Designing a nanobody against a helical face of MIF

A protein surface that mixes greasy and charged side chains poses a double problem: a binder must cover the hydrocarbon without stranding the charges away from water. The site considered here, on macrophage migration inhibitory factor (MIF) from Kandleria, was of that kind. Its helices presented alanine, valine and leucine among glutamates and lysines. The binder was a 116-residue nanobody. All structures and effects on binding described here came from computer prediction, and none from an experiment.

Target sequence: MPFLRFTTNRTLTLQQDRKLKEAAGKVISLFPGKSERALMMHIEDNQIMYYQGDEQDAMYVDCKIYRHANKEERQAFTEALMDKVEEITAIPKSNIYLTIQEFDEFGFNGKLNG

Starting nanobody: QVQLQESGGGLVQAGGSLRLSCAASGNIFKNNYVGWYRQAPGKEREFVAGIFRGYTNEADSVKGRFTISRDNAKNTVYLQMNSLKPEDTAVYYCAAFIIKELEWYWGQGTQVTVSS

This is the structural model for those sequences.
Amino acid sequence: MPFLRFTTNRTLTLQQDRKLKEAAGKVISLFPGKSERALMMHIEDNQIMYYQGDEQDAMYVDCKIYRHANKEERQAFTEALMDKVEEITAIPKSNIYLTIQEFDEFGFNGKLNG
Amino acid sequence: QVQLQESGGGLVQAGGSLRLSCAASGNIFKNNYVGWYRQAPGKEREFVAGIFRGYTNEADSVKGRFTISRDNAKNTVYLQMNSLKPEDTAVYYCAAFIIKELEWYWGQGTQVTVSS
């Protein structure tokens, strides 16, 4: 069960939102046993954000997954998603942060799993 | 269209070695994720090994016996399989995730049979 949050100070169009959703759904398949069917995502645009002490265009991607992925999978996920965020939003990759958290326990389907 | 072709499978006695190769129709392995997967009769397909950039990993069940590698000049990914066991008998698949397309491509598989 993966969760993805995109947080940006940019205003995103509906087309950009849909492209981010589409890209996330494809990239999540790099994690074994994960698919768009199990993906929950949240897009937060128009947020107050500072980067390097200024109001630069920025994007934070927060990735939370149940269980663990291998390093090569996490690396490929990160590069693929950062490339697509830059392509879709025009926010440069130097202004994109991405984190991955792995959880031994994850609540879904009405219970704590793990 | 990316096409992947596995080769190097066959029949081998337990304790033996094989090297599988995965060739692509384009120069795609350098910048993309590549994995080896296997499926034994009556079982689900399982991860065997993966490579992306300088990072490699082999599944716990084969670690120390199998090694994934890549030759970018030949556009080929290898799976070196040593100390083969009857439980390694399966169809082995090469798969690549093409970063720029966000698409998976799968080979047709190569049979590996390990006799006791």

Residues are numbered sequentially along each chain, without an antibody numbering scheme. In the starting model, the nanobody's CDR1 and CDR2 loops lay mainly against the target stretch from Asn70 to Glu79, while CDR3 reached from Ala23 to Leu30 and across to Ala80 and Lys84. Every mutation was made in the nanobody, and each design was built on and compared with the current lead, initially the starting sequence.

1. The first design changed isoleucine 99 to leucine in CDR3, where the isoleucine rested on the target's Ala80. The prediction was that if this mutation was made, the binder would bind about equally well. Leu99 kept that contact and also reached the target's Glu79, but moving the side-chain branch brought no evident benefit. The starting sequence remained the lead.

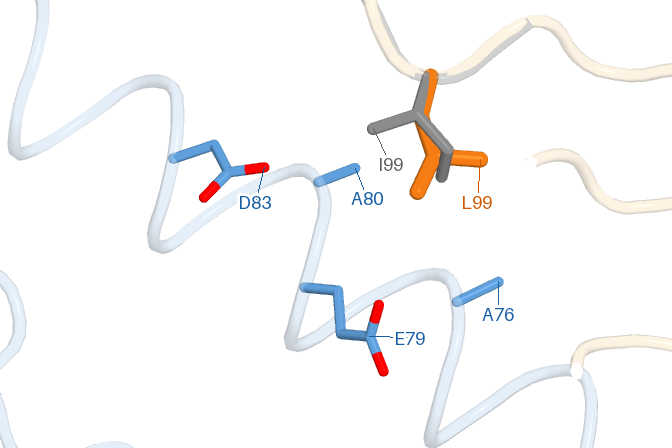
Isoleucine 99 to leucine near the target's Glu79 and Ala80, with the old side chain gray, the new one orange and target residues blue. Dashes in these pictures mark polar contacts in a single prediction; some don't hold up in repeat predictions, and the text doesn't count them.

2. This design combined threonine 56 to glycine in CDR2 with leucine 102 to lysine in CDR3. Thr56 only grazed the target's Glu72, whereas Leu102 lay against Ala23, Lys26, Val27 and Lys84. With these mutations, the binder was predicted to hold the target far less firmly. No reliable pose emerged, and both were dropped. A positive charge between target lysines was a plausible cause, although glycine could also have loosened CDR2.

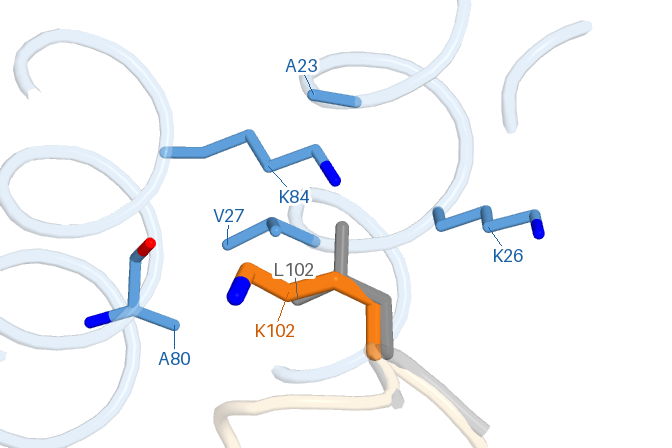
Leucine 102 to lysine beside the target's Ala23, Lys26, Val27 and Lys84.

3. Threonine 56 to serine removed a methyl group from the residue that brushed the target's Glu72. When modeled, it appeared to enhance binding. Ser56 made the same marginal contact, so the interface offered no explanation. This design became the current lead.

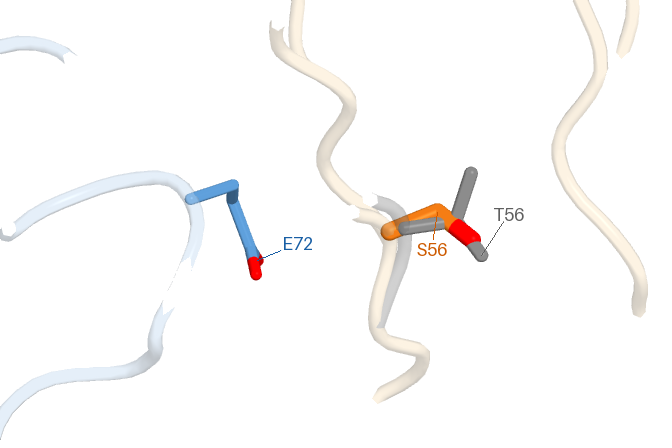
Threonine 56 to serine near the target's Glu72.

4. Tyrosine 33 to asparagine replaced a CDR1 ring that packed against the target's Leu30, Glu72, Glu73 and Ala76. Predicted affinity turned out far lower, and the model could not place the binder with confidence. A short amide probably could not span the two stretches of helix as the ring had. Tyr33 was retained.

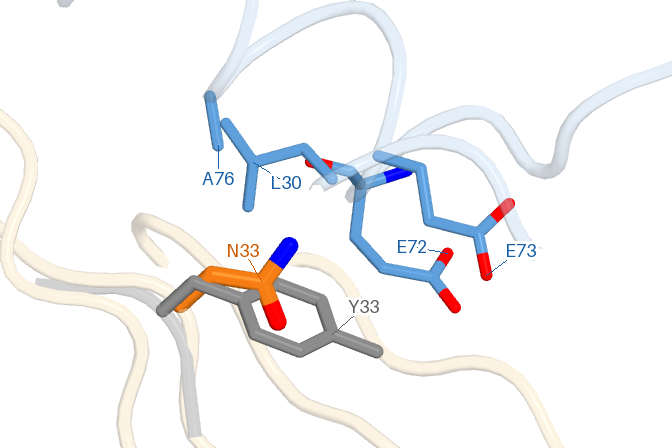
Tyrosine 33 to asparagine, overlaid on the earlier pose, with the target's Leu30, Glu72, Glu73 and Ala76.

5. Phenylalanine 52 to isoleucine altered a CDR2 residue lying along the target's Glu72, Gln75, Ala76 and Glu79. If this mutation was made, the model indicated, the binder would bind much worse. Ile52 no longer reached Glu79. The binder's Tyr55 and Asn57 lost packing on Glu72 and Asn70 respectively, while its Phe47 picked up those target residues. Hydrophobicity alone seemed a poor substitute for a flat ring, and the lead stood.

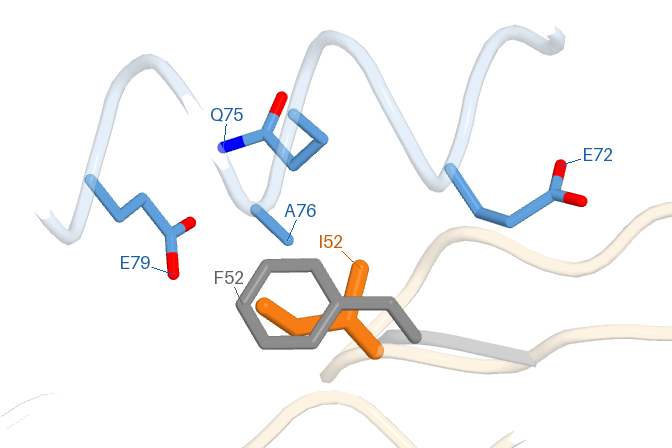
Phenylalanine 52 to isoleucine against the target's Glu72, Gln75, Ala76 and Glu79.

6. Tyrosine 33 to glycine was paired with tyrosine 55 to arginine. Tyr33 bridged the target's Leu30 and the helix around Glu72, and Tyr55, in CDR2, covered Lys71, Glu72 and Gln75. With both mutations, the modeled binder held the target far less firmly and had no dependable pose. Losing the ring at 33 might have been enough, given design 4, so the arginine could not be judged. Neither was kept.

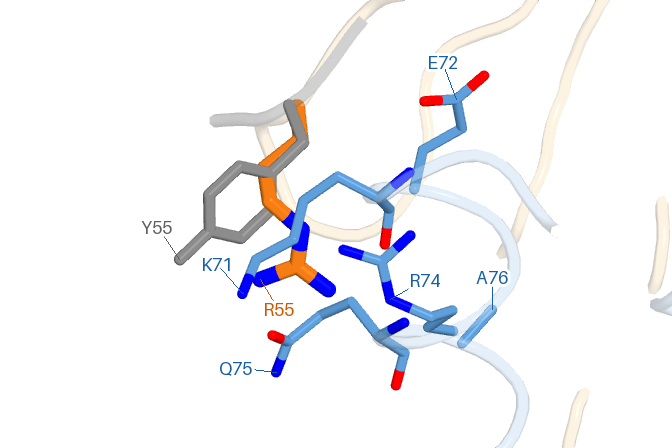
Tyrosine 55 to arginine, overlaid on the earlier pose, near the target's Lys71, Glu72 and Gln75.

7. Arginine 53 to lysine in CDR2 came with isoleucine 99 to leucine. In the current lead, Arg53 formed a salt bridge with the target's Glu79, and Ile99 touched Ala76 and Ala80. The pair, as modeled, appeared to enhance binding. Lys53 preserved the salt bridge and packed on Glu79, while Leu99 lay on Glu79 and Ala80. Together they may have enclosed the glutamate more snugly. Leucine alone had been neutral, but lysine was never tested alone, so the credit belonged to the pair. Both entered the lead.

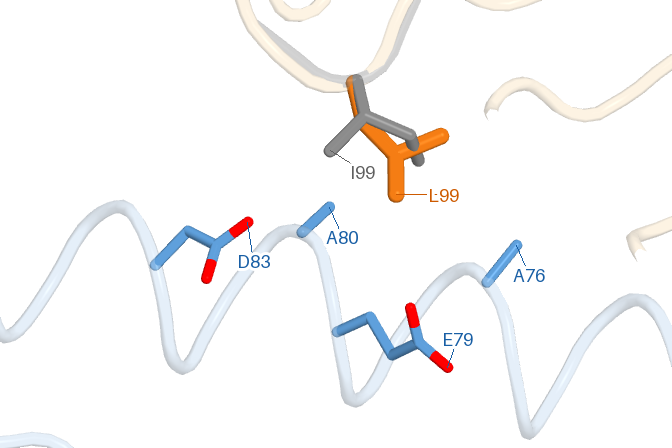
Isoleucine 99 to leucine beside the target's Ala76, Glu79 and Ala80.

8. Next came asparagine 57 to serine in CDR2 and phenylalanine 97 to valine in CDR3. Asn57 packed on and hydrogen-bonded to the target's Asn70, and Phe97 lay on Lys26 and Leu30. Computed affinity turned out far lower. Ser57 kept its hold on Asn70 and added hydrogen bonding to Glu72, but Val97 touched only Leu30. The binder's Tyr33, Leu99 and Trp104 also lost packing on Ala76, Glu79 and Ser29, respectively. Lost packing may have outweighed the polar gains, and the design was set aside.

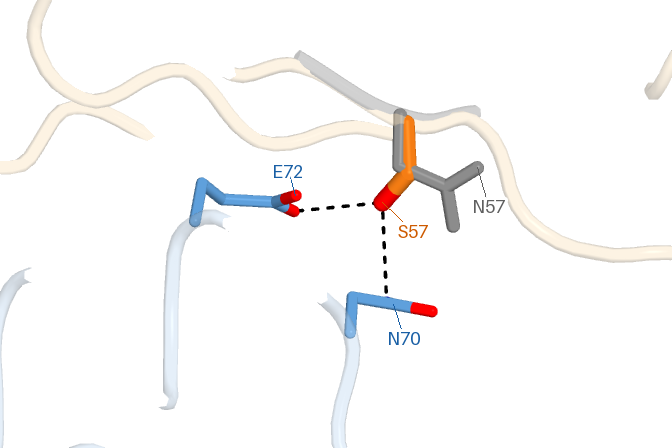
Asparagine 57 to serine near the target's Asn70 and Glu72.

9. Lysine 53 to glutamate and asparagine 57 to tryptophan replaced the partners of the target's Glu79 and Asn70, respectively. If both were made, the binder was expected to bind much worse. No convincing complex was found. Glu53 would have faced a like charge, and the bulky Trp57 might have crowded Asn70, though the effects could not be separated. The lead was unchanged.

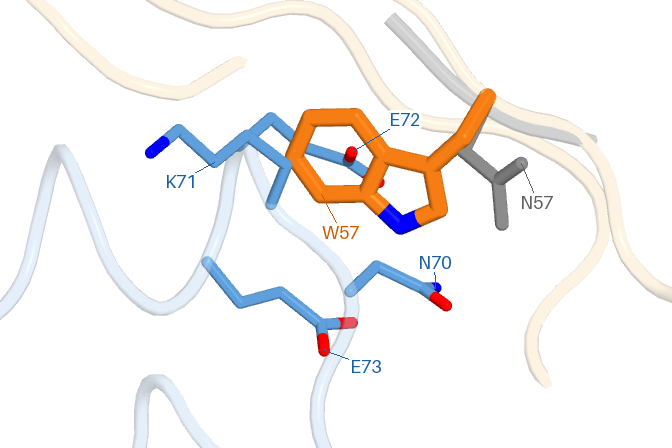
Asparagine 57 to tryptophan, overlaid on the earlier pose, near the target's Asn70 and Glu72.

10. Phenylalanine 52 to tyrosine added a hydroxyl to the ring lying between the target's Glu72 and Glu79, and asparagine 57 to glutamine lengthened the partner of Asn70. With these mutations, the binder held the target less firmly in the prediction. Tyr52 preserved the ring's packing and gained a hydrogen bond to Glu79, while Gln57 touched Asn70 without hydrogen bonding. The longer amide may have fitted poorly, or the hydroxyl may have been costly to remove from water. Neither was adopted.

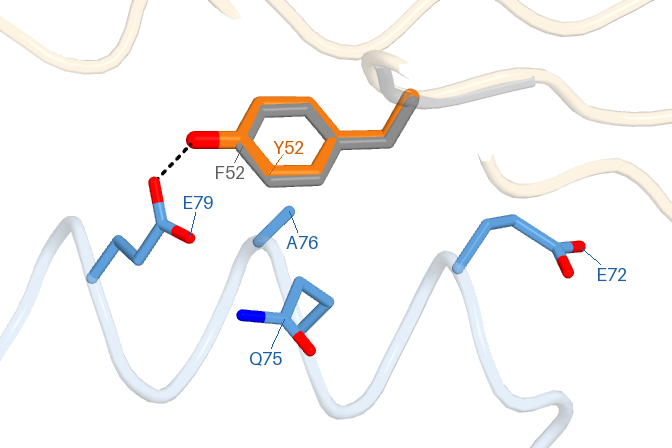
Phenylalanine 52 to tyrosine with the target's Glu72, Gln75, Ala76 and Glu79.

11. This design joined phenylalanine 97 to glutamine with leucine 102 to tyrosine. Phe97 contacted the target's Lys26 and Leu30, and Leu102 sat among Ala23, Lys26, Val27 and Lys84. The modeled combination appeared to impair binding severely and left the pose unresolved. A polar amide on Leu30, an oversized ring at 102, or both could have been responsible. The lead kept its residues.

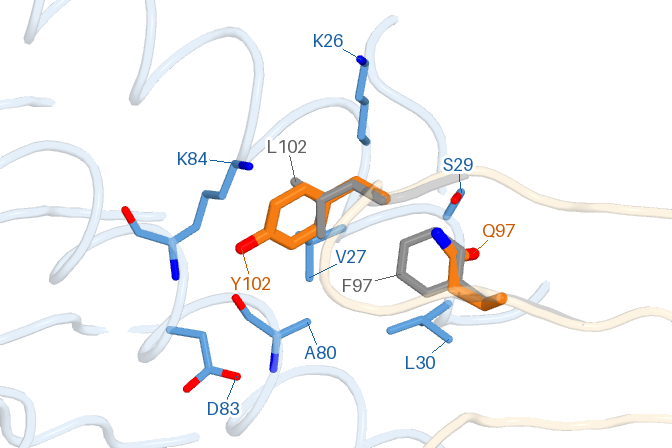
Phenylalanine 97 to glutamine and leucine 102 to tyrosine, overlaid on the earlier pose, near the target's Lys26, Val27, Leu30 and Lys84.

12. Phenylalanine 97 to leucine put an aliphatic group in place of the ring on the target's Lys26 and Leu30. Predicted affinity turned out lower. Leu97 touched Lys26 and Val27, and the binder shifted: its Phe47 met Pro32, Phe52 met Ala80, and Lys53 formed a salt bridge with Asp83. However, its Tyr33 lost Glu72, Glu73 and Ala76. The ring at 97 had probably helped to seat the whole nanobody, and it was retained.

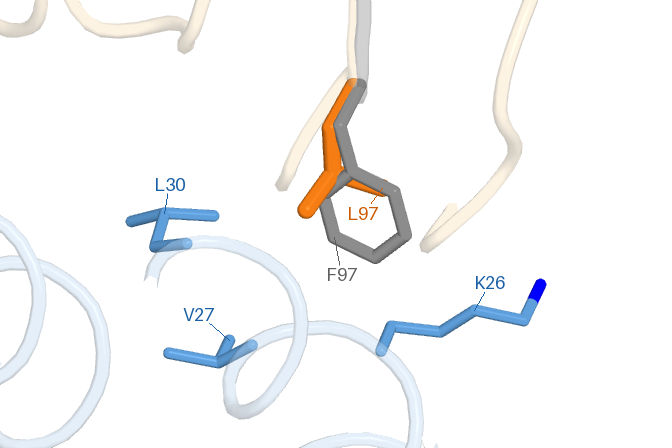
Phenylalanine 97 to leucine, with the old binder overlaid on the new pose, beside the target's Lys26, Val27 and Leu30.

13. Phenylalanine 97 to tryptophan enlarged the same ring over the target's Lys26 and Leu30. If this mutation was made, the calculation suggested, the binder would bind much worse. Trp97 kept Leu30 and reached Val27 and Ala80 but left Lys26, and the binder's Tyr33 lost Ala76. With leucine also disfavored, the position seemed to require a particular size and shape. Phe97 stayed.

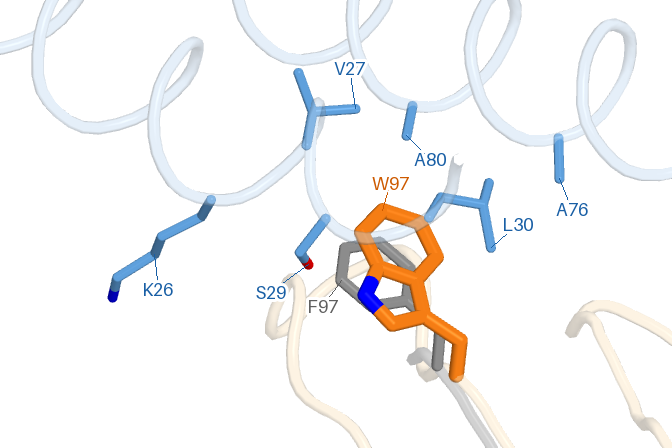
Phenylalanine 97 to tryptophan among the target's Lys26, Val27, Leu30 and Ala80.

14. Tyrosine 33 to aspartate exchanged the ring on the target's Leu30, Glu72, Glu73 and Ala76 for a carboxylate. With it, the binder was predicted to hold the target far less firmly, and no trustworthy pose remained. The nearby glutamates probably repelled aspartate, but neutral asparagine had also fared badly, so loss of the ring was the likelier common cause. The mutation was discarded.

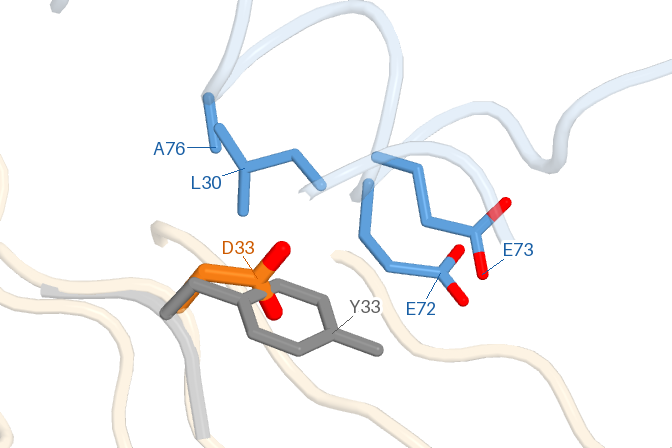
Tyrosine 33 to aspartate, overlaid on the earlier pose, with the target's Leu30, Glu72, Glu73 and Ala76.

15. Phenylalanine 52 to glutamine placed a flexible amide where the ring covered the target's Glu72, Gln75, Ala76 and Glu79. In the model it appeared to impair binding greatly, leaving the binder's placement uncertain. Although these neighbors were mostly polar, their carbon atoms probably offered a surface better suited to a ring. The lead stood.

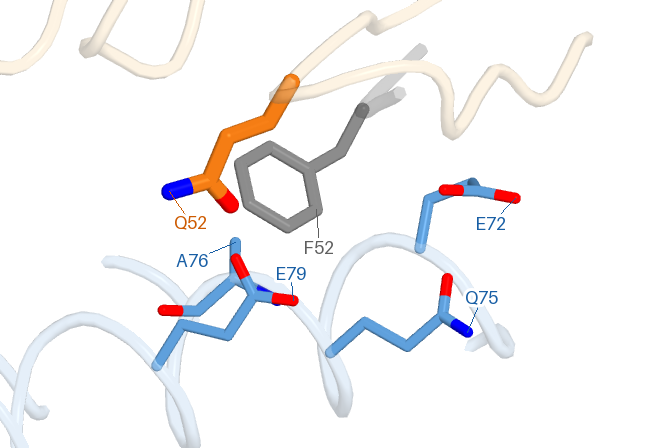
Phenylalanine 52 to glutamine beside the target's Glu72, Gln75, Ala76 and Glu79.

16. Phenylalanine 29 to valine in CDR1 accompanied asparagine 57 to threonine. Phe29 had no stable contact with the target, while Asn57 packed on and hydrogen-bonded to Asn70. Computed affinity turned out higher. Val29 likewise made no lasting contact, and Thr57 still packed on Asn70 but hydrogen-bonded to Glu72 instead. The binder's Tyr33 lost Ala76, and its Leu102 lost Val27. A small hydroxyl residue may have suited Glu72, though serine had not rescued design 8, and an indirect effect of Val29 remained possible. Both mutations joined the lead.

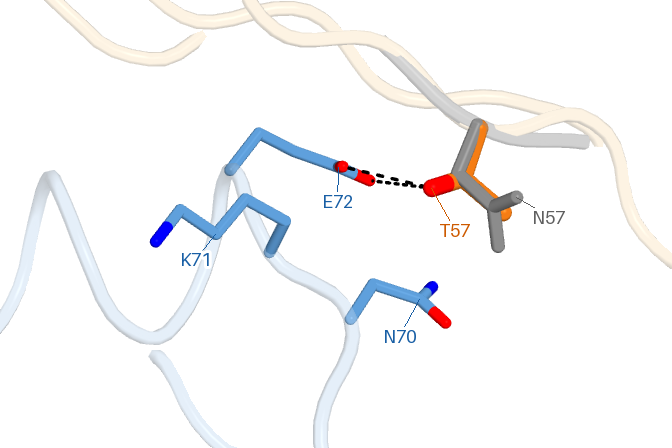
Asparagine 57 to threonine near the target's Asn70 and Glu72.

17. Leucine 99 to proline altered the CDR3 residue resting on the target's Glu79 and Ala80. If it was made, the binder was predicted to bind worse. Pro99 touched only Ala80, although the binder's Tyr33 regained Ala76 and its Phe97 reached Val27. Isoleucine had done as well as leucine without touching Glu79, so proline's short reach or backbone constraint was a likelier cause than that lost contact alone. Leu99 was kept.

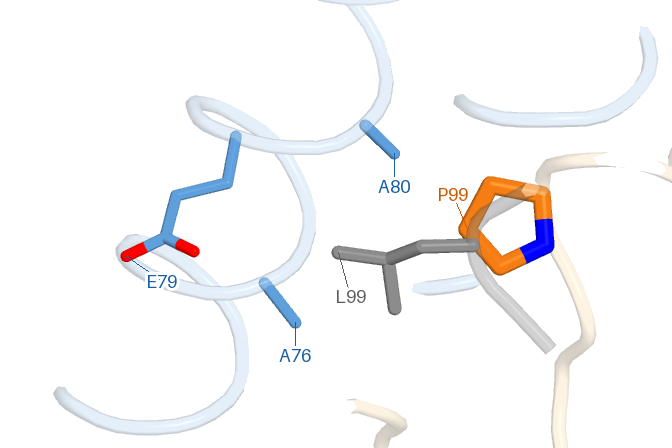
Leucine 99 to proline with the target's Ala76, Glu79 and Ala80.

The best design was therefore design 16, carrying Val29, Lys53, Ser56, Thr57 and Leu99. It was predicted to bind far better than the starting nanobody, with a confidently modeled interface.

Final nanobody: QVQLQESGGGLVQAGGSLRLSCAASGNIVKNNYVGWYRQAPGKEREFVAGIFKGYSTEADSVKGRFTISRDNAKNTVYLQMNSLKPEDTAVYYCAAFILKELEWYWGQGTQVTVSS

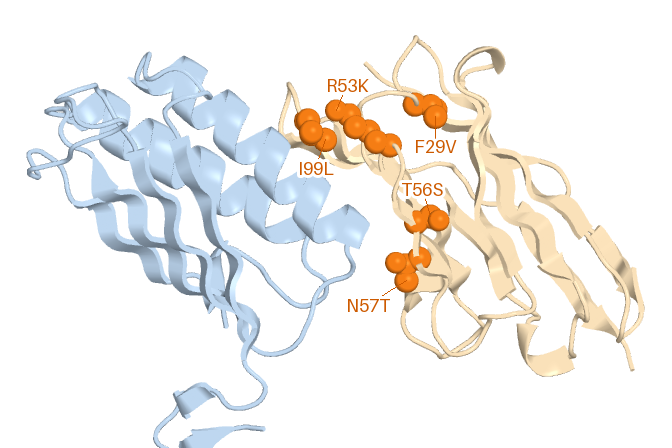
The final complex, with the target pale blue, the binder pale orange and side chains that differ from the start as orange spheres.

For this target, the predictions favored a core of well-fitted rings: the binder's Tyr33 across Leu30, Glu72 and Glu73, Phe52 along the helix from Glu72 to Glu79, and Phe97 on Leu30. Aliphatic side chains suited position 99, over the target's Ala80, and position 102, among Ala23, Lys26 and Lys84, although the latter was never varied alone. Around this core, they favored a positive residue at 53 facing the target's Glu79 and small hydroxyl residues at 56 and 57 near Asn70 and Glu72. The binder's Tyr55 on Lys71, Glu72 and Gln75, Glu103 paired with Lys26, and Trp104 on Ser29 and Leu30 completed the interface, but their individual worth was untested.

The predictions argued against small or non-aromatic replacements for the core rings, a larger ring at 97, and proline at 99. Designs that placed like charges together also fared badly, though other changes always clouded the cause. Extra hydrogen bonds or salt bridges did not make up for disturbed packing.